Fitting a minibinder to the helical face of a DUF1330 protein

The chemical problem at this site was that greasy and charged groups lay close together. Alanines, a leucine and a methionine offered shallow nonpolar surface, but among them sat acidic side chains, which are costly to strip of water unless given a partner. The target was a bacterial DUF1330 domain-containing protein, and the binder had 79 residues. All structures and outcomes here were computed, so every effect on binding is a prediction, not a measurement.

Target sequence: MPNDSRPKGYWVAHVDVHDMERYKDYINANGPVFAEYDARFLVRGGGREVREGQFRSRTVVIEFKDFETAKACYDSMAYQDAKALRDPVSAGDMQIIEGYGE

Starting binder: EEIKIIFDDYKNPENKEIVKELIKLLKEGKVKVIPDKGVMIFIWKTKEGIVVLIRGKNPKEFYEKYRDEILEAVKKALQ

Here is the predicted structure of the unmutated complex.
Amino acid sequence: MPNDSRPKGYWVAHVDVHDMERYKDYINANGPVFAEYDARFLVRGGGREVREGQFRSRTVVIEFKDFETAKACYDSMAYQDAKALRDPVSAGDMQIIEGYGE
Amino acid sequence: EEIKIIFDDYKNPENKEIVKELIKLLKEGKVKVIPDKGVMIFIWKTKEGIVVLIRGKNPKEFYEKYRDEILEAVKKALQ
Repeated sequence: MPNDSRPKGYWVAHVDVHDMERYKDYINANGPVFAEYDARFLVRGGGREVREGQFRSRTVVIEFKDFETAKACYDSMAYQDAKALRDPVSAGDMQIIEGYGE
Repeated sequence: EEIKIIFDDYKNPENKEIVKELIKLLKEGKVKVIPDKGVMIFIWKTKEGIVVLIRGKNPKEFYEKYRDEILEAVKKALQ
């Protein structure tokens, strides 16, 4: 049986939403995609306090079983279709990060 | 008006141009989007009529199974 110590994969994003009504189309579209990849939201636009630096107003952290799965979700045609819905109505920084020692 | 239904399972090179048009029109806010159980339904108007593009893993099979519901949703989206 494979060792479950493989590092997880994460999406970490900071986003400003310019048109929430249209952005909801993206949210509705991304749900089934994230479900297909067994993704889990750890942070989804929750309350926050900025202590240092500057960050766009909405933070999202999504956990995947590993780094390769996190990349595969982003590269999927289904996700890219959903992303096309948010591109004209939001601005953000997003990266895919390998977790520490899991 | 004429309704053209196009199916795309992500592996249809003949749909390359319609997908490019979709992306352009999405940026312009001219596309109605209905996500539904493993497909995305995109609806927009052209000079020739109405385009309904159904994208997903099995879009044609999905349409055949849920035809009436899809056509009702298209009708509502065009009000």

Each variant was compared with the parent, meaning the best design so far. All swaps were in the binder.

The first swap was R to Y at position 55, in the fourth strand, where the arginine formed a salt bridge with target D81. The variant was far inferior by the score and had no reliable pose. Tyrosine can donate a hydrogen bond but lacks the positive charge, which probably left D81 poorly compensated.

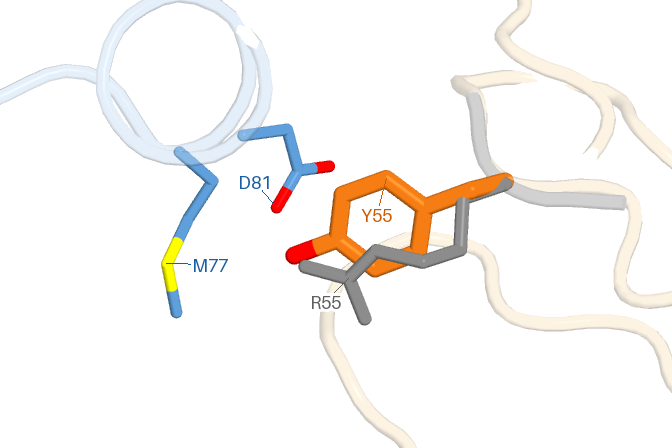
R to Y at position 55, overlaid on the parent's pose near target M77 and D81, with the old side chain gray, the new one orange and target residues blue. Here and below, any dashes link polar atoms that lie close in one sampled model; a bond that most other predictions lack is treated as absent in the text.

Next came Y to P at position 10 together with P to N at position 35. The loop tyrosine had rested on target M77, and the strand proline on target N28 and A29. A large drop in affinity was predicted, and the binder's placement became uncertain. Either the lost ring or the polar amide could have been responsible.

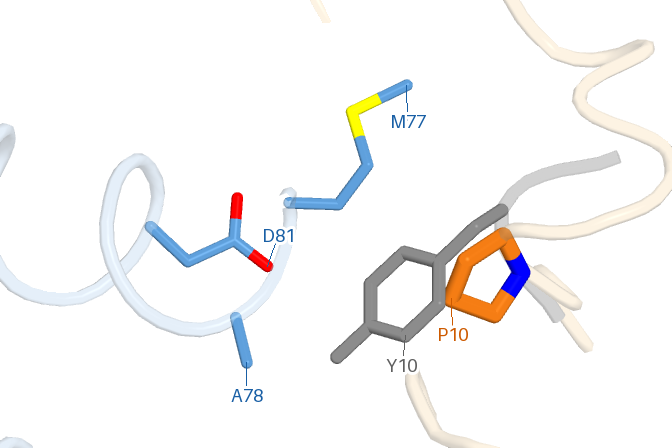
Y to P at position 10, overlaid on the parent's pose near target M77, A78 and D81.

Swapping K to I at position 57 replaced a loop lysine that paired with target E36. This was inferior by the score, with no dependable pose. Losing the ion pair was the likely cost, since isoleucine offers a carboxylate nothing.

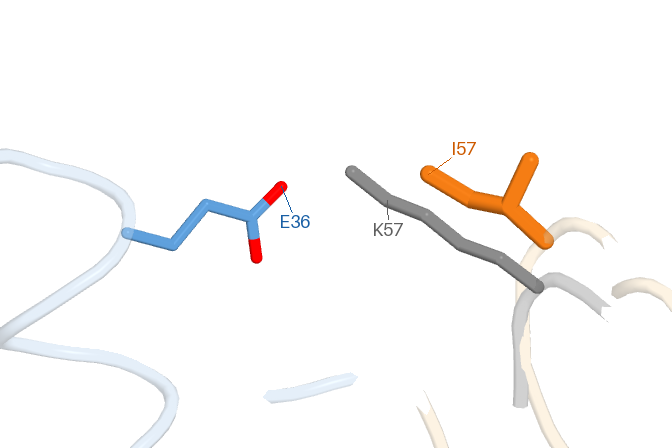
K to I at position 57, with target E36.

P to I at position 35 changed the second-strand residue lying against target N28 and A29. The swap was expected to enhance affinity, and this variant became the parent. Isoleucine kept those contacts and reached target D25, while binder M40 picked up target L85. It plausibly covered more of the helix surface, and it also suits a strand better than proline does.

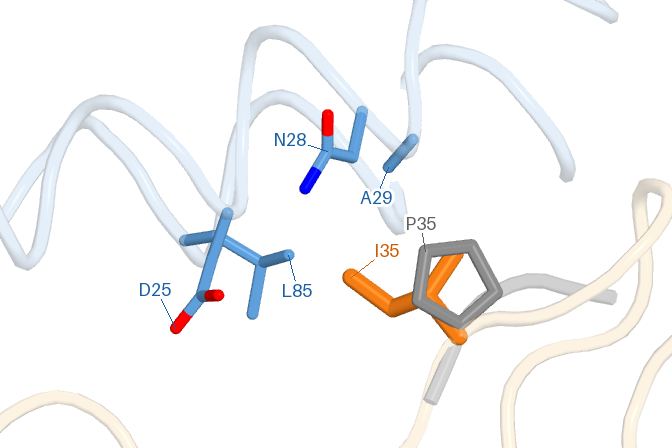
P to I at position 35, with target D25, N28, A29 and L85.

L to V at position 26 was then combined with R to F at position 55. The leucine, in the first helix, touched target L85, and the arginine both packed and paired with target D81. By the score, the result was far inferior, and no convincing complex emerged. The missing charge was again a suspect, though this variant could not separate the swaps.

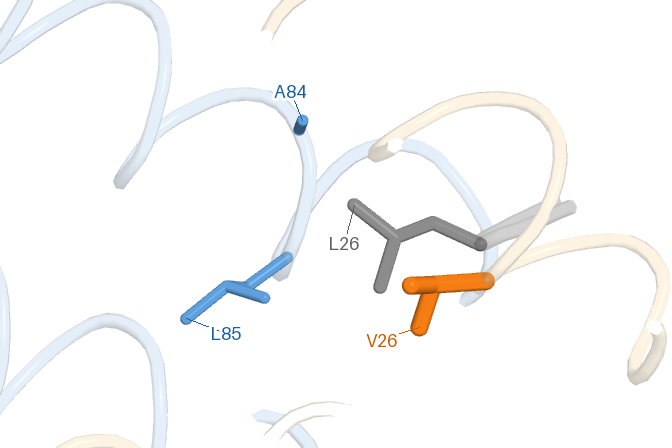
L to V at position 26, overlaid on the parent's pose near target A84 and L85.

Another variant carried V to I at position 33 and M to Y at position 40. In the parent, the valine met target L85, and the third-strand methionine lay against target A29, D81 and L85. Predicted affinity fell sharply, and the pose was unresolved. Both swaps added bulk near the same leucine, so crowding was possible.

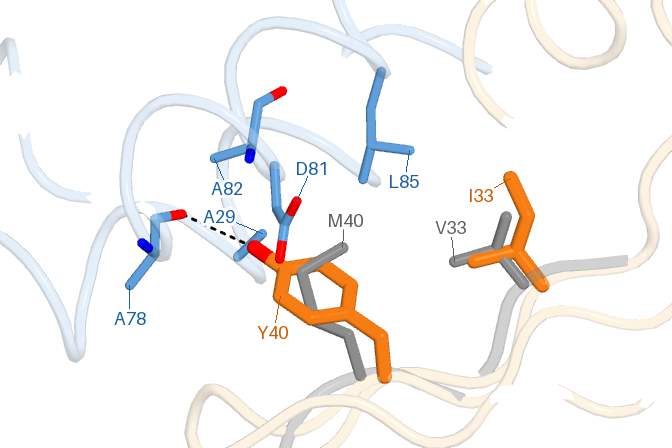
M to Y at position 40 and V to I at position 33, with target A29, A78, D81, A82 and L85.

I to L at position 35 rearranged the side chain covering target D25, N28 and A29 without changing its mass. It proved far inferior by the score and gave no trustworthy pose. Shape apparently mattered more than greasiness: isoleucine and proline both hold bulk near the backbone, whereas leucine branches farther out.

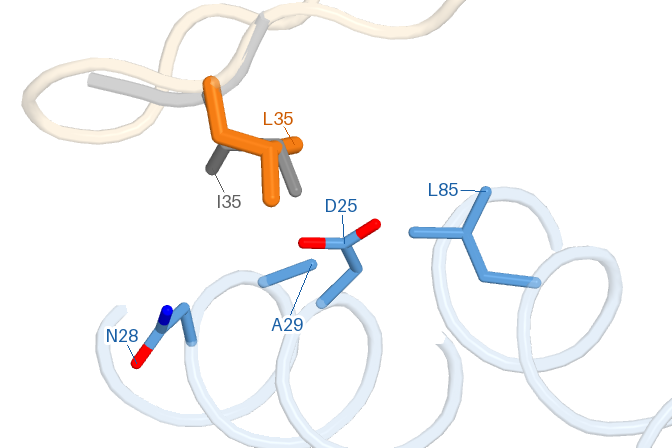
I to L at position 35, with target D25, N28, A29 and L85.

Two loop swaps followed, Y to K at position 10 and G to S at position 38. The tyrosine lay on target M77 and A78, and the glycine just grazed target P32. Together they were expected to reduce affinity greatly, and the binder found no clear placement. Lysine may have covered the nonpolar patch poorly, or the loop may have needed glycine's flexibility.

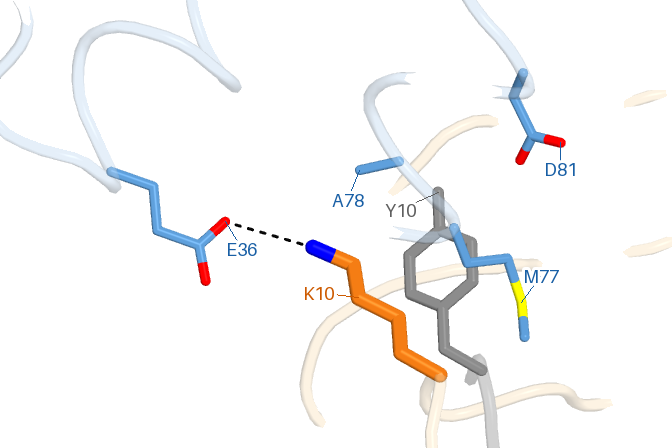
Y to K at position 10, with target E36, M77, A78 and D81.

V to S at position 33 altered a second-strand contact with target L85. The score put this variant far below the parent, and its pose was unreliable. A small hydroxyl side chain is a poor partner for leucine and may also have weakened the strand.

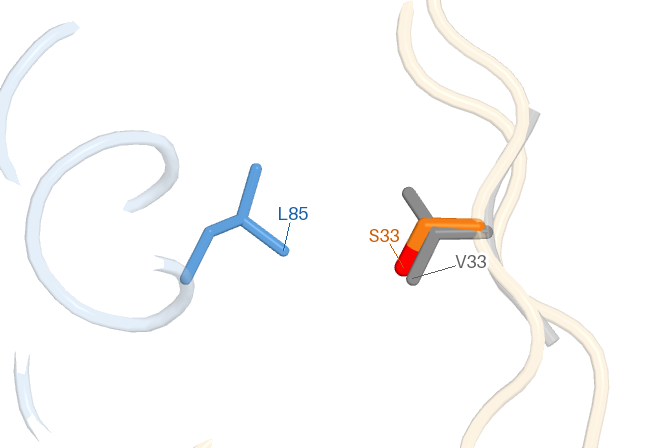
V to S at position 33, with target L85.

L to V at position 26 was then made alone, shortening another residue that touched target L85. Expected affinity was essentially unchanged, and the parent stayed. Valine met target A84 and L85, binder I23 packed on target A84, and binder K27 paired with target D87. Binder R55 lost its packing on target D81, so gains and losses may have cancelled. This tolerance pointed to the arginine swap as the problem in the earlier combination.

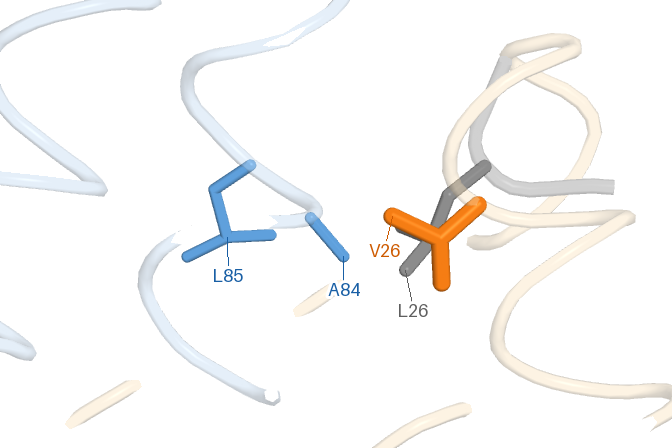
L to V at position 26, with target A84 and L85.

R to Q at position 55 put a neutral amide in place of the salt bridge to target D81. A steep loss of affinity was predicted, with no credible pose. As with tyrosine, hydrogen bonding ability seemed no substitute for arginine's charge and reach.

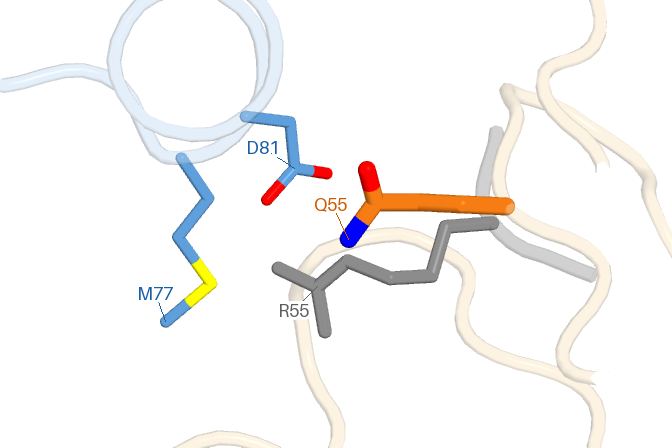
R to Q at position 55, overlaid on the parent's pose near target M77 and D81.

With L to Y at position 26, the helix residue resting on target L85 became aromatic. The variant was inferior by the score. Even so, tyrosine packed on target R22, L85 and P88, with a hydrogen bond to target D25 and a backbone one to R22. The contacts did not explain the loss, though burying polar groups may have carried a cost.

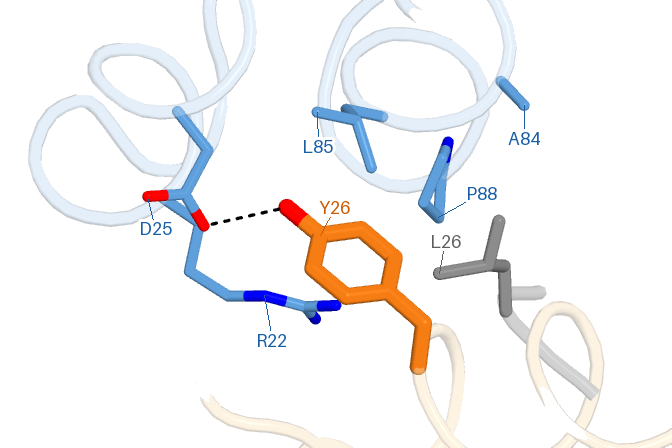
L to Y at position 26, with target R22, D25, A84, L85 and P88.

I to M at position 23 changed a first-helix residue that only brushed target A84. This one was superior by the score and became the parent. Methionine packed on target D81 and A84, suggesting that a longer side chain closed a gap.

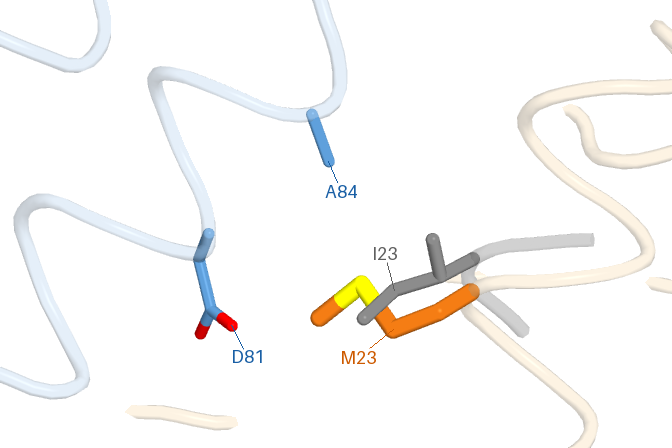
I to M at position 23, with target D81 and A84.

M to I at position 40 replaced the strand residue spanning target A29, D81 and L85. Affinity was expected to rise, and the swap was carried forward. Isoleucine kept A29 and D81 but gave up L85, and binder M23 lost target D81. Contacts alone did not account for the gain. A stiffer, strand-favoring side chain may have steadied the sheet.

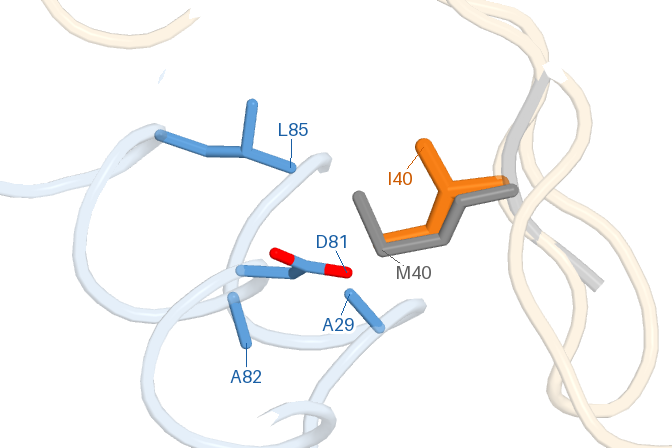
M to I at position 40, with target A29, D81, A82 and L85.

The helix then received M to F at position 23 and L to I at position 26. By now the methionine packed only on target A84, and the leucine made glancing contact with target A84, L85 and P88. The pair was superior by the score, giving a new parent. Phenylalanine lay on target D81 and A84, and isoleucine settled on A84 and L85. The helix probably fitted more snugly, but neither swap could be credited alone.

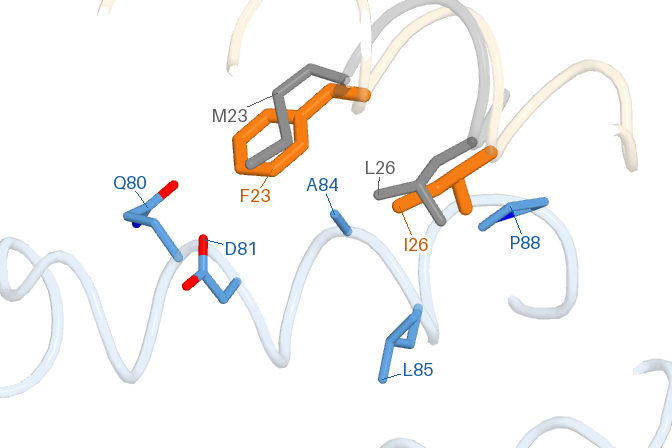
M to F at position 23 and L to I at position 26, with target Q80, D81, A84, L85 and P88.

F to Y at position 42 added a hydroxyl to a third-strand ring that packed on target D81. The swap was expected to reduce affinity. Tyrosine scarcely reached D81, and binder R55 lost its packing there too, so the hydroxyl may have disturbed a close fit around the aspartate.

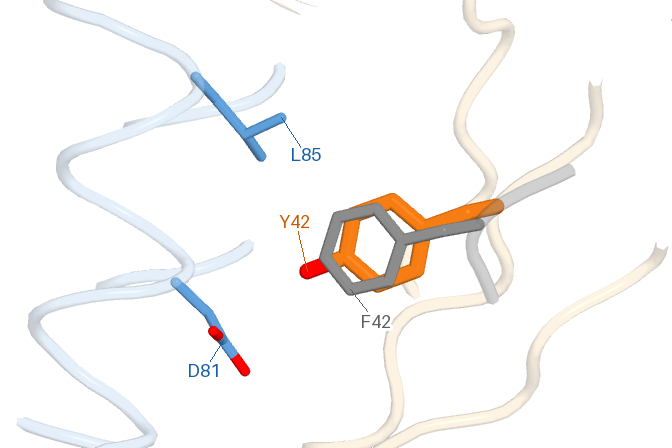
F to Y at position 42, with target D81 and L85.

Y to W at position 10 enlarged a ring that covered target M77 and A78 and now also hydrogen bonded to target D81. It came out inferior by the score. Tryptophan kept all of those interactions, so the contacts gave no explanation, although its bulk may have suited the loop less well.

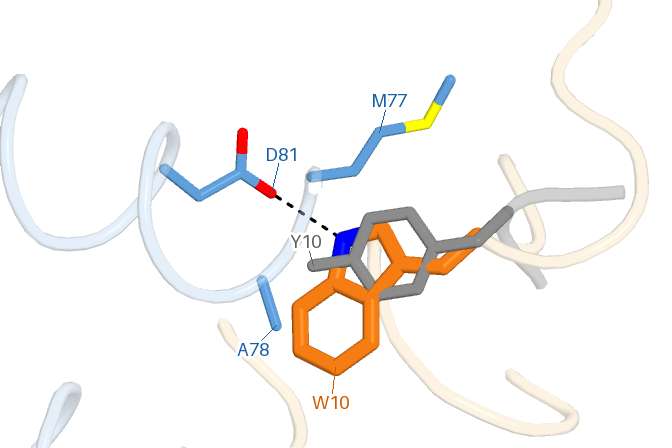
Y to W at position 10, with target M77, A78 and D81.

F to Y at position 23 was paired with R to L at position 55. The phenylalanine had packed on target D81 and A84, and the arginine had supplied the salt bridge to D81. Predicted affinity was greatly reduced, and no pose was well supported. This matched every other removal of the arginine and left the tyrosine's own effect unknown.

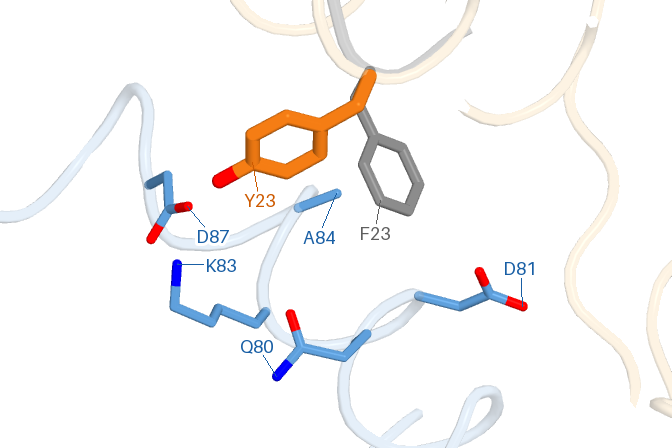
F to Y at position 23, overlaid on the parent's pose near target Q80, D81, K83, A84 and D87.

Y to F at position 10 removed the hydroxyl from the residue that lay on target M77 and A78 and bonded to target D81. The score was about level, and the parent was retained. Phenylalanine kept the packing without the hydrogen bond, suggesting that the ring did most of the work.

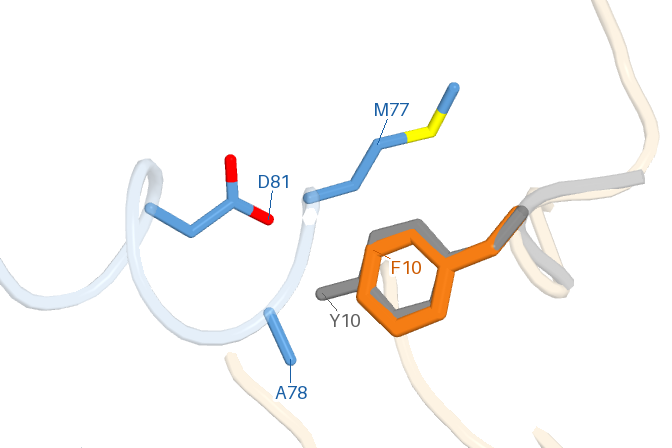
Y to F at position 10, with target M77, A78 and D81.

The best design overall therefore carried I to F at position 23 (by way of methionine), L to I at position 26, P to I at position 35 and M to I at position 40. It was far superior to the start by the score, and its interface was predicted with confidence.

Final binder: EEIKIIFDDYKNPENKEIVKELFKLIKEGKVKVIIDKGVIIFIWKTKEGIVVLIRGKNPKEFYEKYRDEILEAVKKALQ

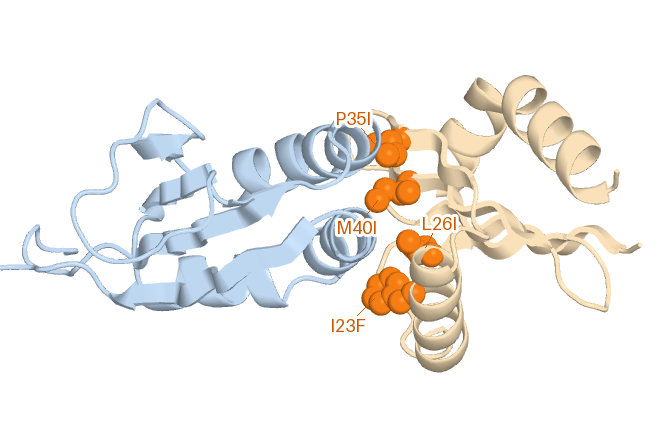
The final complex, with the target pale blue, the binder pale orange and side chains that differ from the start as orange spheres.

For this target, the predictions favored an arginine at binder position 55 paired with target D81, with nonpolar side chains around it: F23, I40 and F42. They favored isoleucine at position 35 against target D25, N28 and A29, and a modest aliphatic residue at position 26 against target A84 and L85. Over target M77 and A78, tyrosine or phenylalanine served at position 10. Binder V33 and K57 were not among the final contacts, but earlier swaps argued for keeping them.

The things to avoid, by the same predictions, were a neutral residue at position 55, leucine at 35, serine at 33, isoleucine at 57, tyrosine at 26 or 42, and tryptophan at 10. Well-shaped nonpolar packing around the salt bridge was favored over extra hydrogen bonds.